# Mutating a minibinder against HslV

The surface this binder covers on HslV, a subunit of an ATP-dependent protease, centres on an exposed β-strand flanked by helices and loops. The binder is a 63-residue miniprotein that meets it with three strands and their loops. Every structure and binding outcome described here is computed, and none is measured.

Target sequence: MTTICSVKYNGQTAIAGDGQVTLGKSIIAKTTAKKIRRIYHDQVVIGFAGGVADAVSLQEMLEGKLESYSGDLRRAAVEMAQSWRKDQTLQKLEAMVIAFNDQDLLLISGNGEVLEPDESVVAIGSGGYYAQAAAVGMLRHASGMTASEIAKEAVNIAADIDVFTDHEIVTDEIEEK

Starting binder sequence: RRPNPDYFVLEVYDAATGEQVPEPFDRRGYVPVARLPYRYIHRDARGGLRTQRVRVIVWWFLD

Structure prediction before any mutation:
């Protein structure tokens, strides 16, 4: 289970996620289950929720498209989603990916949908809606907070509500161009 | 019996017309839990990228 929230605000795009590991004993899941990663020469940040193998597959596909389209995240995401819908082995992916660079913040769904937020917040996972609401509230009214501080606090608030979200929070951010 | 939020399904439909985009999903066994204000990005027939205003419904599988 997981909560991941990404916020685009005041010249920065940031992501925060809880550090919850699933109950169980899979060492491989832990070594491949980093929820927030940098890809494509550290220019793109992703955060994912869902099946780890499915998320790794999505990451590999997205990296391939980023190389093919010279780092154009918007194009790469759409081309990946197109290929995904055509590949019958991928039609059962149960994962969602948040992806951002210095220009765009996107959600890529398990059905190959590419979405961008109206209010510059994307949140996924068991506590995602709590984090979404908290982040939007802070975006509308807070002063003196960075996007990273908003994203982290949104996940903290979600952790107070969602039993599957912990307070061990990892963050990353990219400054907008 | 716990919900599995990692398997949420998004239902996307055009904000002006109400038509589903790209295609309908089978709602059996799911309940709606949220509405998100997102825009849908897709490739048109000519290869250009288009952004479409949509309403996104989040569906949670009960079983």
């Amino acid at each position: 289970m997981t909560t991941i929230c990404s916020v685009k605000y005041n010249g920065q795009t940031a992501i925060a996620g809880d550090g919850q590991v699933t109950l169980g004993k899979s060492i491989i899941a832990k070594t491949t289950a980093k929820k927030i990663r940098r890809i494509y020469h550290d220019q793109v940040v992703i955060g994912f929720a869902g099946g780890v193998a499915d998320a790794v597959s999505l990451q590999e596909m997205l990296e391939g498209k980023l190389e093919s389209y010279s780092g154009d995240l918007r194009r790469a995401a759409v081309e990946m989603a197109q290929s995904w819908r055509k590949d019958q082995t991928l039609q059962k992916l149960e994962a969602m990916v948040i992806a951002f660079n210095d220009q765009d913040l996107l959600l890529i769904s398990g059905n190959g949908e590419v979405l961008e937020p109206d209010e510059s917040v994307v949140a996924i996972g068991s506590g995602g809606y709590y984090a979404q609401a908290a982040a939007v509230g802070m975006l509308r009214h807070a002063s003196g907070m960075t996007a990273s501080e908003i994203a982290k606090e949104a996940v903290n608030i979600a952790a107070d509500i969602d039993v599957f979200t912990d307070h061990e929070i990892v963050t990353d951010e990219i400054e907008e161009k | 019996r716990r919900p599995n939020p990692d398997y949420f399904v998004l239902e996307v439909y055009d904000a002006a017309t109400g038509e589903q985009v790209p295609e309908p999903f089978d709602r059996r066994g799911y309940v709606p839990v949220a509405r998100l204000p997102y825009r849908y990005i897709h490739r048109d027939a000519r290869g250009g990228l288009r952004t479409q205003r949509v309403r996104v419904i989040v569906w949670w599988f009960l079983d």

Each round mutates the working design, meaning the best binder so far, and compares the variant with it. Only mutations predicted to improve binding are carried forward.

## Round 1: A34L+L49S+V58R

Binder residues A34 and V58 rest against target Y129, while the binder's L49 lies on a target helix at R74, R75 and V78. What does A34L+L49S+V58R do to binding?

Predicted binding becomes far weaker, and the variant cannot be placed reliably on the target. Lost hydrophobic contact or crowding around Y129 may be responsible, but no single mutation can be blamed.

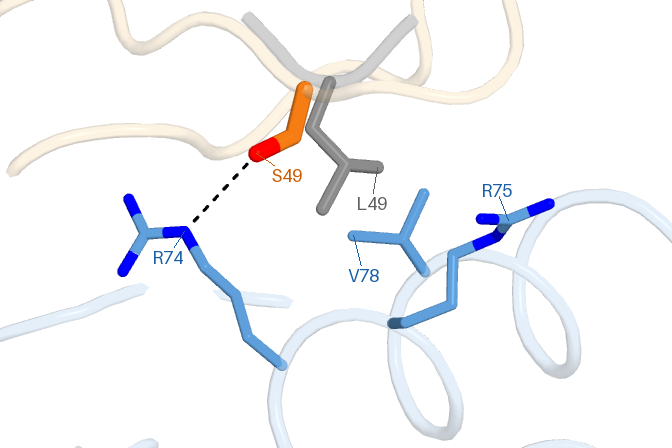
L49S beside target R74, R75 and V78, with the old side chain gray, the new one orange and target residues blue. Throughout, dashed lines are the polar contacts of just the one model drawn; the text counts only contacts that most of the models share.

## Round 2: Y38D+R43F+R53M

The binder's Y38 nestles among target L107, L115, E116 and P117. Its R43 touches target Q82 and forms a salt bridge with E79, and its R53 pairs with target D118. If we make Y38D+R43F+R53M, do we lose affinity?

Yes, predicted affinity falls sharply, and no dependable binding arrangement emerges. Putting a carboxylate into a largely hydrophobic patch is a plausible cause, though the salt bridges are removed at the same time.

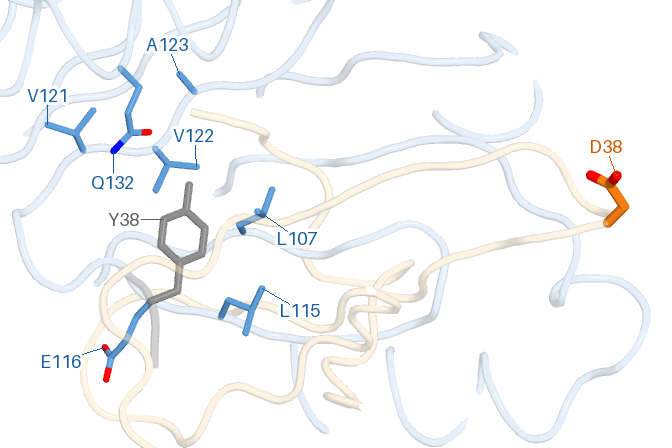
Y38D, overlaid on the earlier design's pose, with target L107, L115, E116 and their neighbours.

## Round 3: H42V

H42, on the binder's second strand, only grazes target V78. In which direction, if any, does H42V move binding?

Predicted binding moves neither way. The valine finds no steady partner, and binder R43 comes near the like-charged target R75 without evident cost. This side chain seems to contribute little.

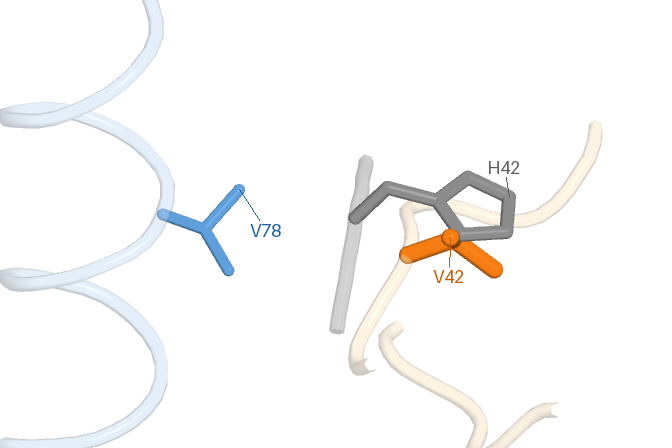
H42V near target V78.

## Round 4: I41L

Binder I41, also on the second strand, touches target R74, V78, V114 and E116 and shares a backbone hydrogen bond with V114. Is I41L better, worse or a tie?

It is a predicted tie. Leucine gives up the E116 contact but keeps the rest, including the backbone bond, which suggests that the exact side-chain shape is not critical.

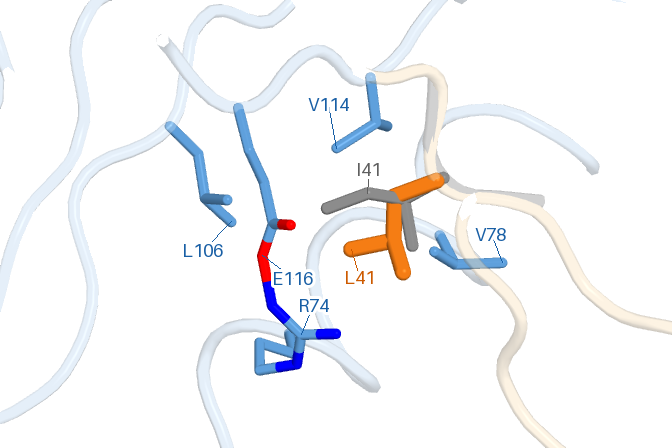
I41L among target R74, V78, L106, V114 and E116.

## Round 5: R43F

Binder R43 reaches a target helix, touching Q82 and pairing with E79. Does R43F improve binding, or is it a liability?

Neither: it is computed to be neutral. The ring lies along target R75, V78, E79 and Q82, where broader packing may offset the lost salt bridge. R43F alone is therefore unlikely to explain round 2.

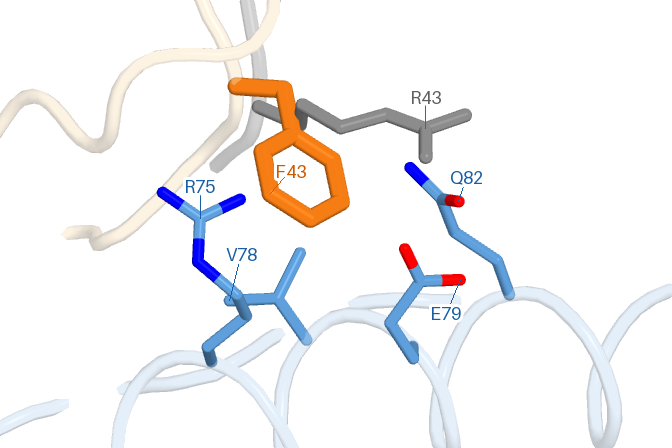
R43F beside target R75, V78, E79 and Q82.

## Round 6: I41T

The binder's I41 sits among target R74, V78, V114 and E116, its backbone bonded to V114. Does I41T outperform the working design?

No, modelled binding is on par. Threonine keeps the backbone bond, still touches R74 and V78, and adds a hydrogen bond to E116. Elsewhere, binder F8 meets target A95. With both leucine and threonine tolerated, backbone pairing may matter more here than the side chain.

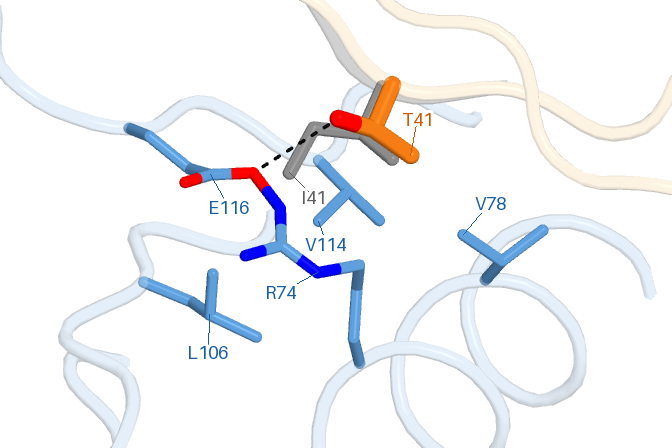
I41T among target R74, V78, L106, V114 and E116.

## Round 7: R2I

R2, in the binder's opening loop, only brushes target F164. What consequence does R2I have for binding?

Essentially none is predicted. Isoleucine makes no lasting target contact, although binder T51 gains a hydrogen bond to target R74. Position 2 is probably too peripheral to matter much.

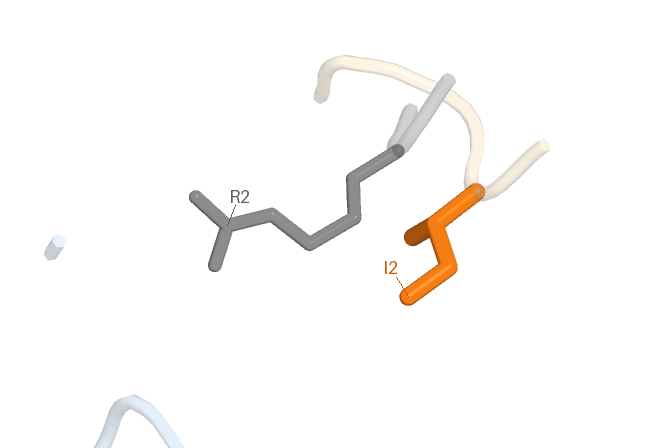
R2I, with the old binder overlaid on the new pose and no target residue close enough to draw.

## Round 8: F8A

F8, on the binder's first strand, leans against M96 in a target loop. Does F8A cost affinity?

No, predicted affinity rises greatly, and F8A enters the working design. Alanine still touches M96, so the contacts alone do not explain the gain. One possibility is that the ring is too bulky and a methyl group lets the strand settle more comfortably.

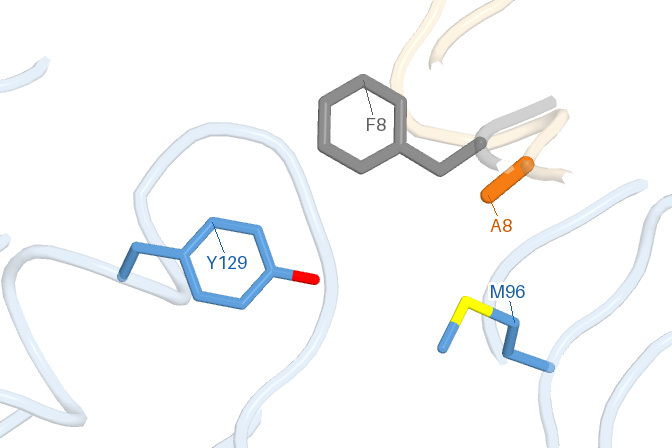
F8A with target M96 and Y129.

## Round 9: V58I

V58, on the binder's third strand, contacts the ring of target Y129. Does V58I shift binding up, down or not at all?

There is no clear shift in predicted binding. Isoleucine meets the same ring, apparently preserving the hydrophobic contact without profiting from its extra carbon.

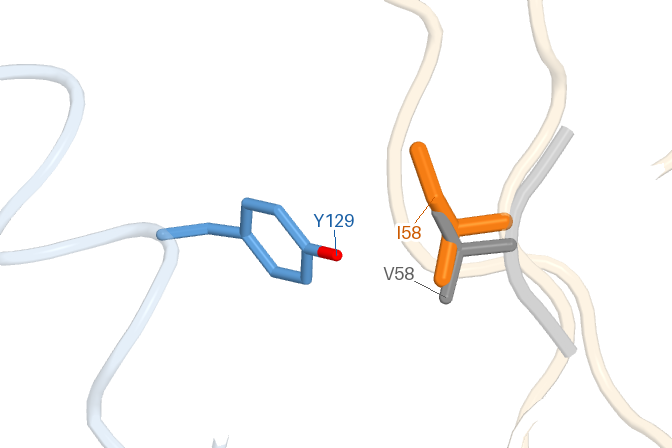
V58I beside target Y129.

## Round 10: Y7R

Y7, on the binder's first strand, lies against E94 in a target loop. Would you rate Y7R better, worse or tied?

It is predicted to be better and joins the working design. Arginine keeps the contact and adds a salt bridge to E94, while binder V9 and Y30 also come to touch that glutamate. Matching its negative charge is the likely benefit.

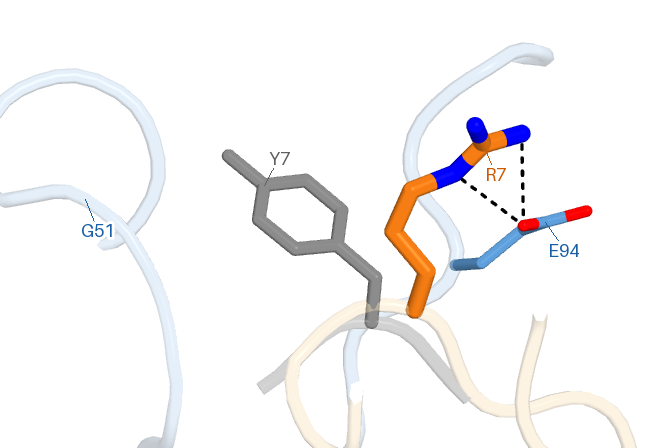
Y7R with target G51 and E94.

## Round 11: R39V

On the second strand, binder R39 forms salt bridges with target E116 and D118 and hydrogen bonds with the backbones of E116 and P117. Is R39V a help or a hindrance?

Neither, according to the prediction. Valine retains only the backbone-to-backbone bond with E116. The salt bridges may be worth little in competition with water, or valine's preference for strands may compensate for them.

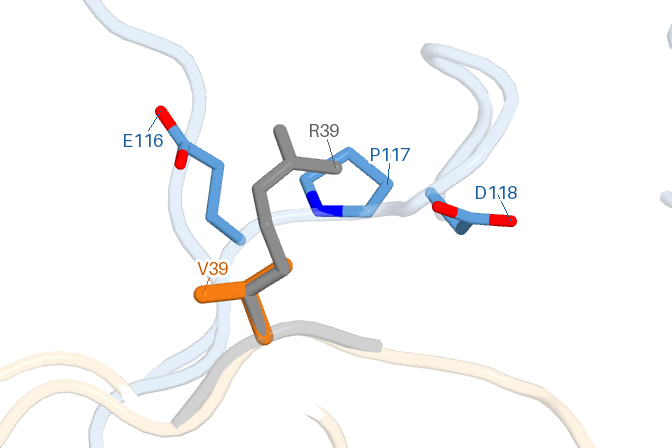
R39V beside target E116, P117 and D118.

## Round 12: V9R+P22N+G48E

Binder V9 touches target E94. The binder's loop residue P22 skims target R85 and E113, and its G48 skims target R75. Does V9R+P22N+G48E beat the working design?

Yes, it is predicted to bind better, and all three mutations are carried forward. R9 forms a salt bridge with E94 and a hydrogen bond with target N111, N22 hydrogen-bonds to E113, and E48 hardly reaches R75.

Nearby, binder L10 trades target S109 for E113, which binder V12 leaves. Binder R43 and W60 gain contact with target V78 and G125, respectively. The new polar bonds plausibly drive the improvement, but no mutation is tested alone.

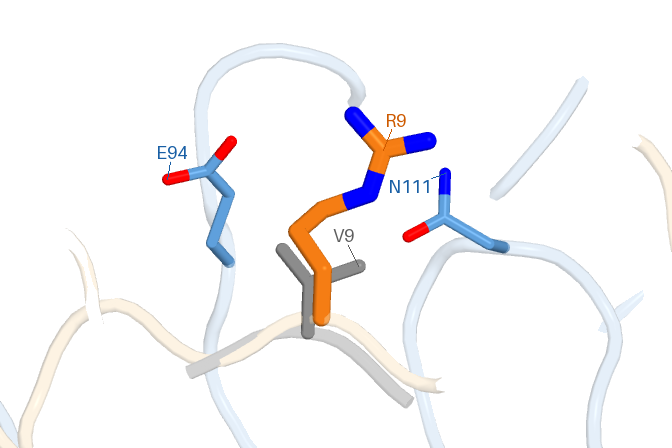
V9R with target E94 and N111.

## Round 13: R43Y+T51S+V58T

Binder R43 touches target V78 and pairs with E79. On the binder's third strand, T51 grazes target R74 and V58 meets target Y129. How does R43Y+T51S+V58T affect binding?

Modelled binding becomes much weaker, with no trustworthy placement of the binder. Since an aromatic ring is tolerated at position 43 in round 5 and T51 is marginal, suspicion falls on the polar threonine beside Y129. That would fit round 1, though neither round isolates position 58.

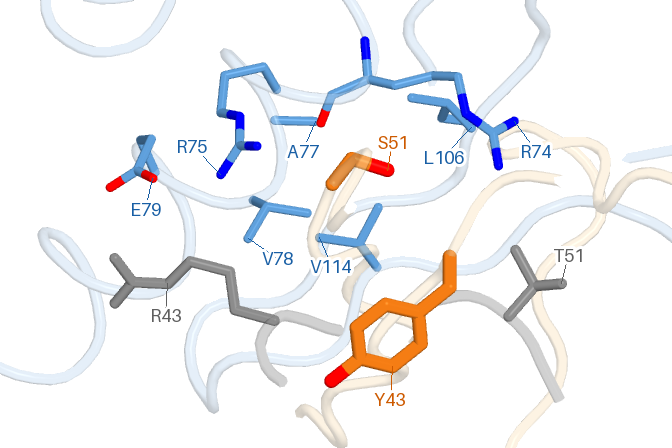
R43Y and T51S, overlaid on the earlier design's pose, with target R74, R75, V78, E79 and their neighbours.

## Round 14: D6E

D6, in the binder's opening loop, sits against target G50. If we make D6E, is affinity lost?

No, predicted affinity is kept. Glutamate touches the neighbouring target A49 instead. The charge is unchanged, and the loop seems able to accommodate the extra length.

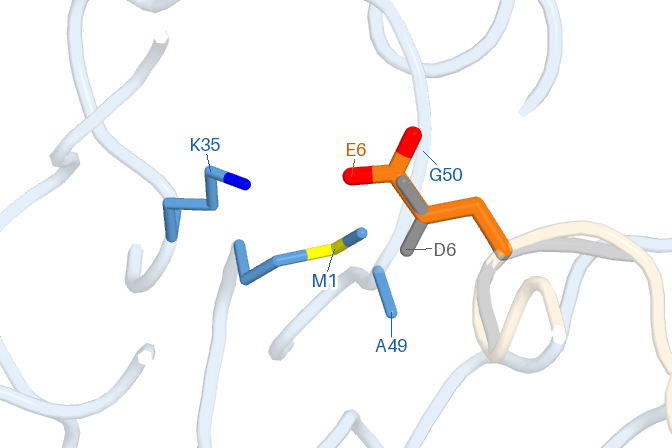
D6E with target M1, K35, A49 and G50.

## Round 15: Y40R

Binder Y40 covers E113 and L115 on the target's exposed strand. Which way, if either, does Y40R take binding?

Computed binding stays about level. Arginine forms a salt bridge with E113 but leaves L115. Binder V12 regains contact with E113, binder N22 loses its hydrogen bond there, and binder L10 parts from target M96. The gains and losses may roughly cancel.

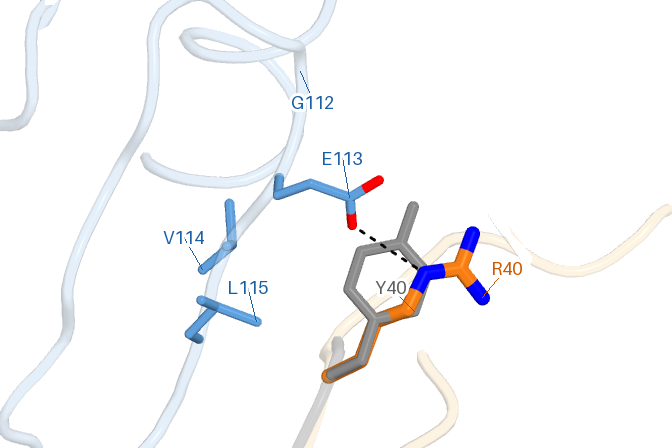
Y40R beside target G112, E113, V114 and L115.

## Round 16: R53H

R53, on the binder's third strand, makes a salt bridge with target D118. Does R53H come out better, worse or even?

It comes out even in the prediction. Histidine scarcely reaches D118, but binder R39 now lies against that aspartate. The bridge from position 53 appears dispensable, perhaps because R39 already matches the charge. This makes Y38D the likeliest culprit in round 2, without proving it.

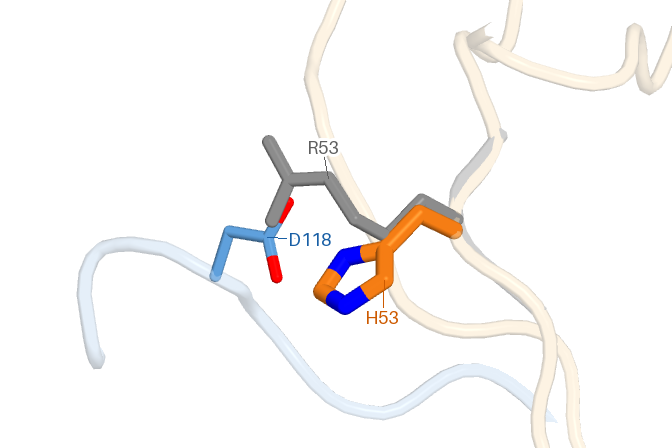
R53H near target D118.

## Round 17: R9P+L36V+Y40H

Binder R9 bonds with target E94 and N111, binder L36 touches target Y129 and Q132, and binder Y40 covers target E113 and L115. Is R9P+L36V+Y40H an improvement or a liability?

It is a large predicted liability. P9 only brushes N111, and V36 hardly reaches Y129 and Q132, while H40 keeps L115 and hydrogen-bonds to E113. Binder A8 loses a backbone hydrogen bond with target E94. Binder L10 leaves target M96 and E113 for S109 and N111, and binder V12 meets E113.

Proline removes a salt bridge and constrains the backbone, so it may distort the first strand. The shorter side chain at position 36 could also contribute, and the three effects cannot be separated.

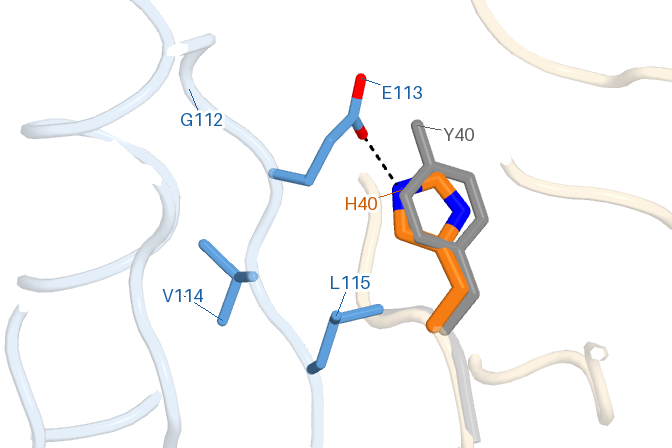
Y40H beside target G112, E113, V114 and L115.

## The final design

The best design carries Y7R+F8A+V9R+P22N+G48E. It is predicted to bind far better than the starting binder, and its interface is modelled with confidence.

Final binder sequence: RRPNPDRARLEVYDAATGEQVNEPFDRRGYVPVARLPYRYIHRDARGELRTQRVRVIVWWFLD

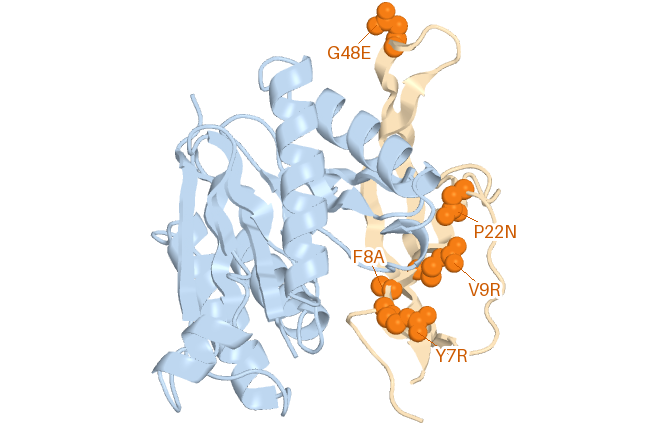
The final complex, with the target pale blue, the binder pale orange and side chains that differ from the start as orange spheres.

## What HslV wants from a binder

The predictions most clearly favor a small side chain at binder position 8, near target M96, and arginine at position 7 to pair with target E94. Arginine at 9 and asparagine at 22 add polar bonds, although their support comes only from a combined change.

The binder's second strand pairs with target E116 and V114 through the backbones of positions 39 and 41, where the side chains tried are interchangeable. Around this pairing, the favored designs keep hydrophobic or aromatic side chains: Y38 by target L107 and L115, L49 by target V78, and A34, L36 and valine or isoleucine at 58 by target Y129. The single mutations tried at binder positions 2, 6, 40, 42, 43 and 53 make little predicted difference, even when they remove a salt bridge.

The predictions argue against a bulky ring at binder position 8. Less certainly, because these mutations come in groups, they also discourage proline at 9, a shorter side chain at 36, an acid at 38, and polar or charged replacements at 49 and 58.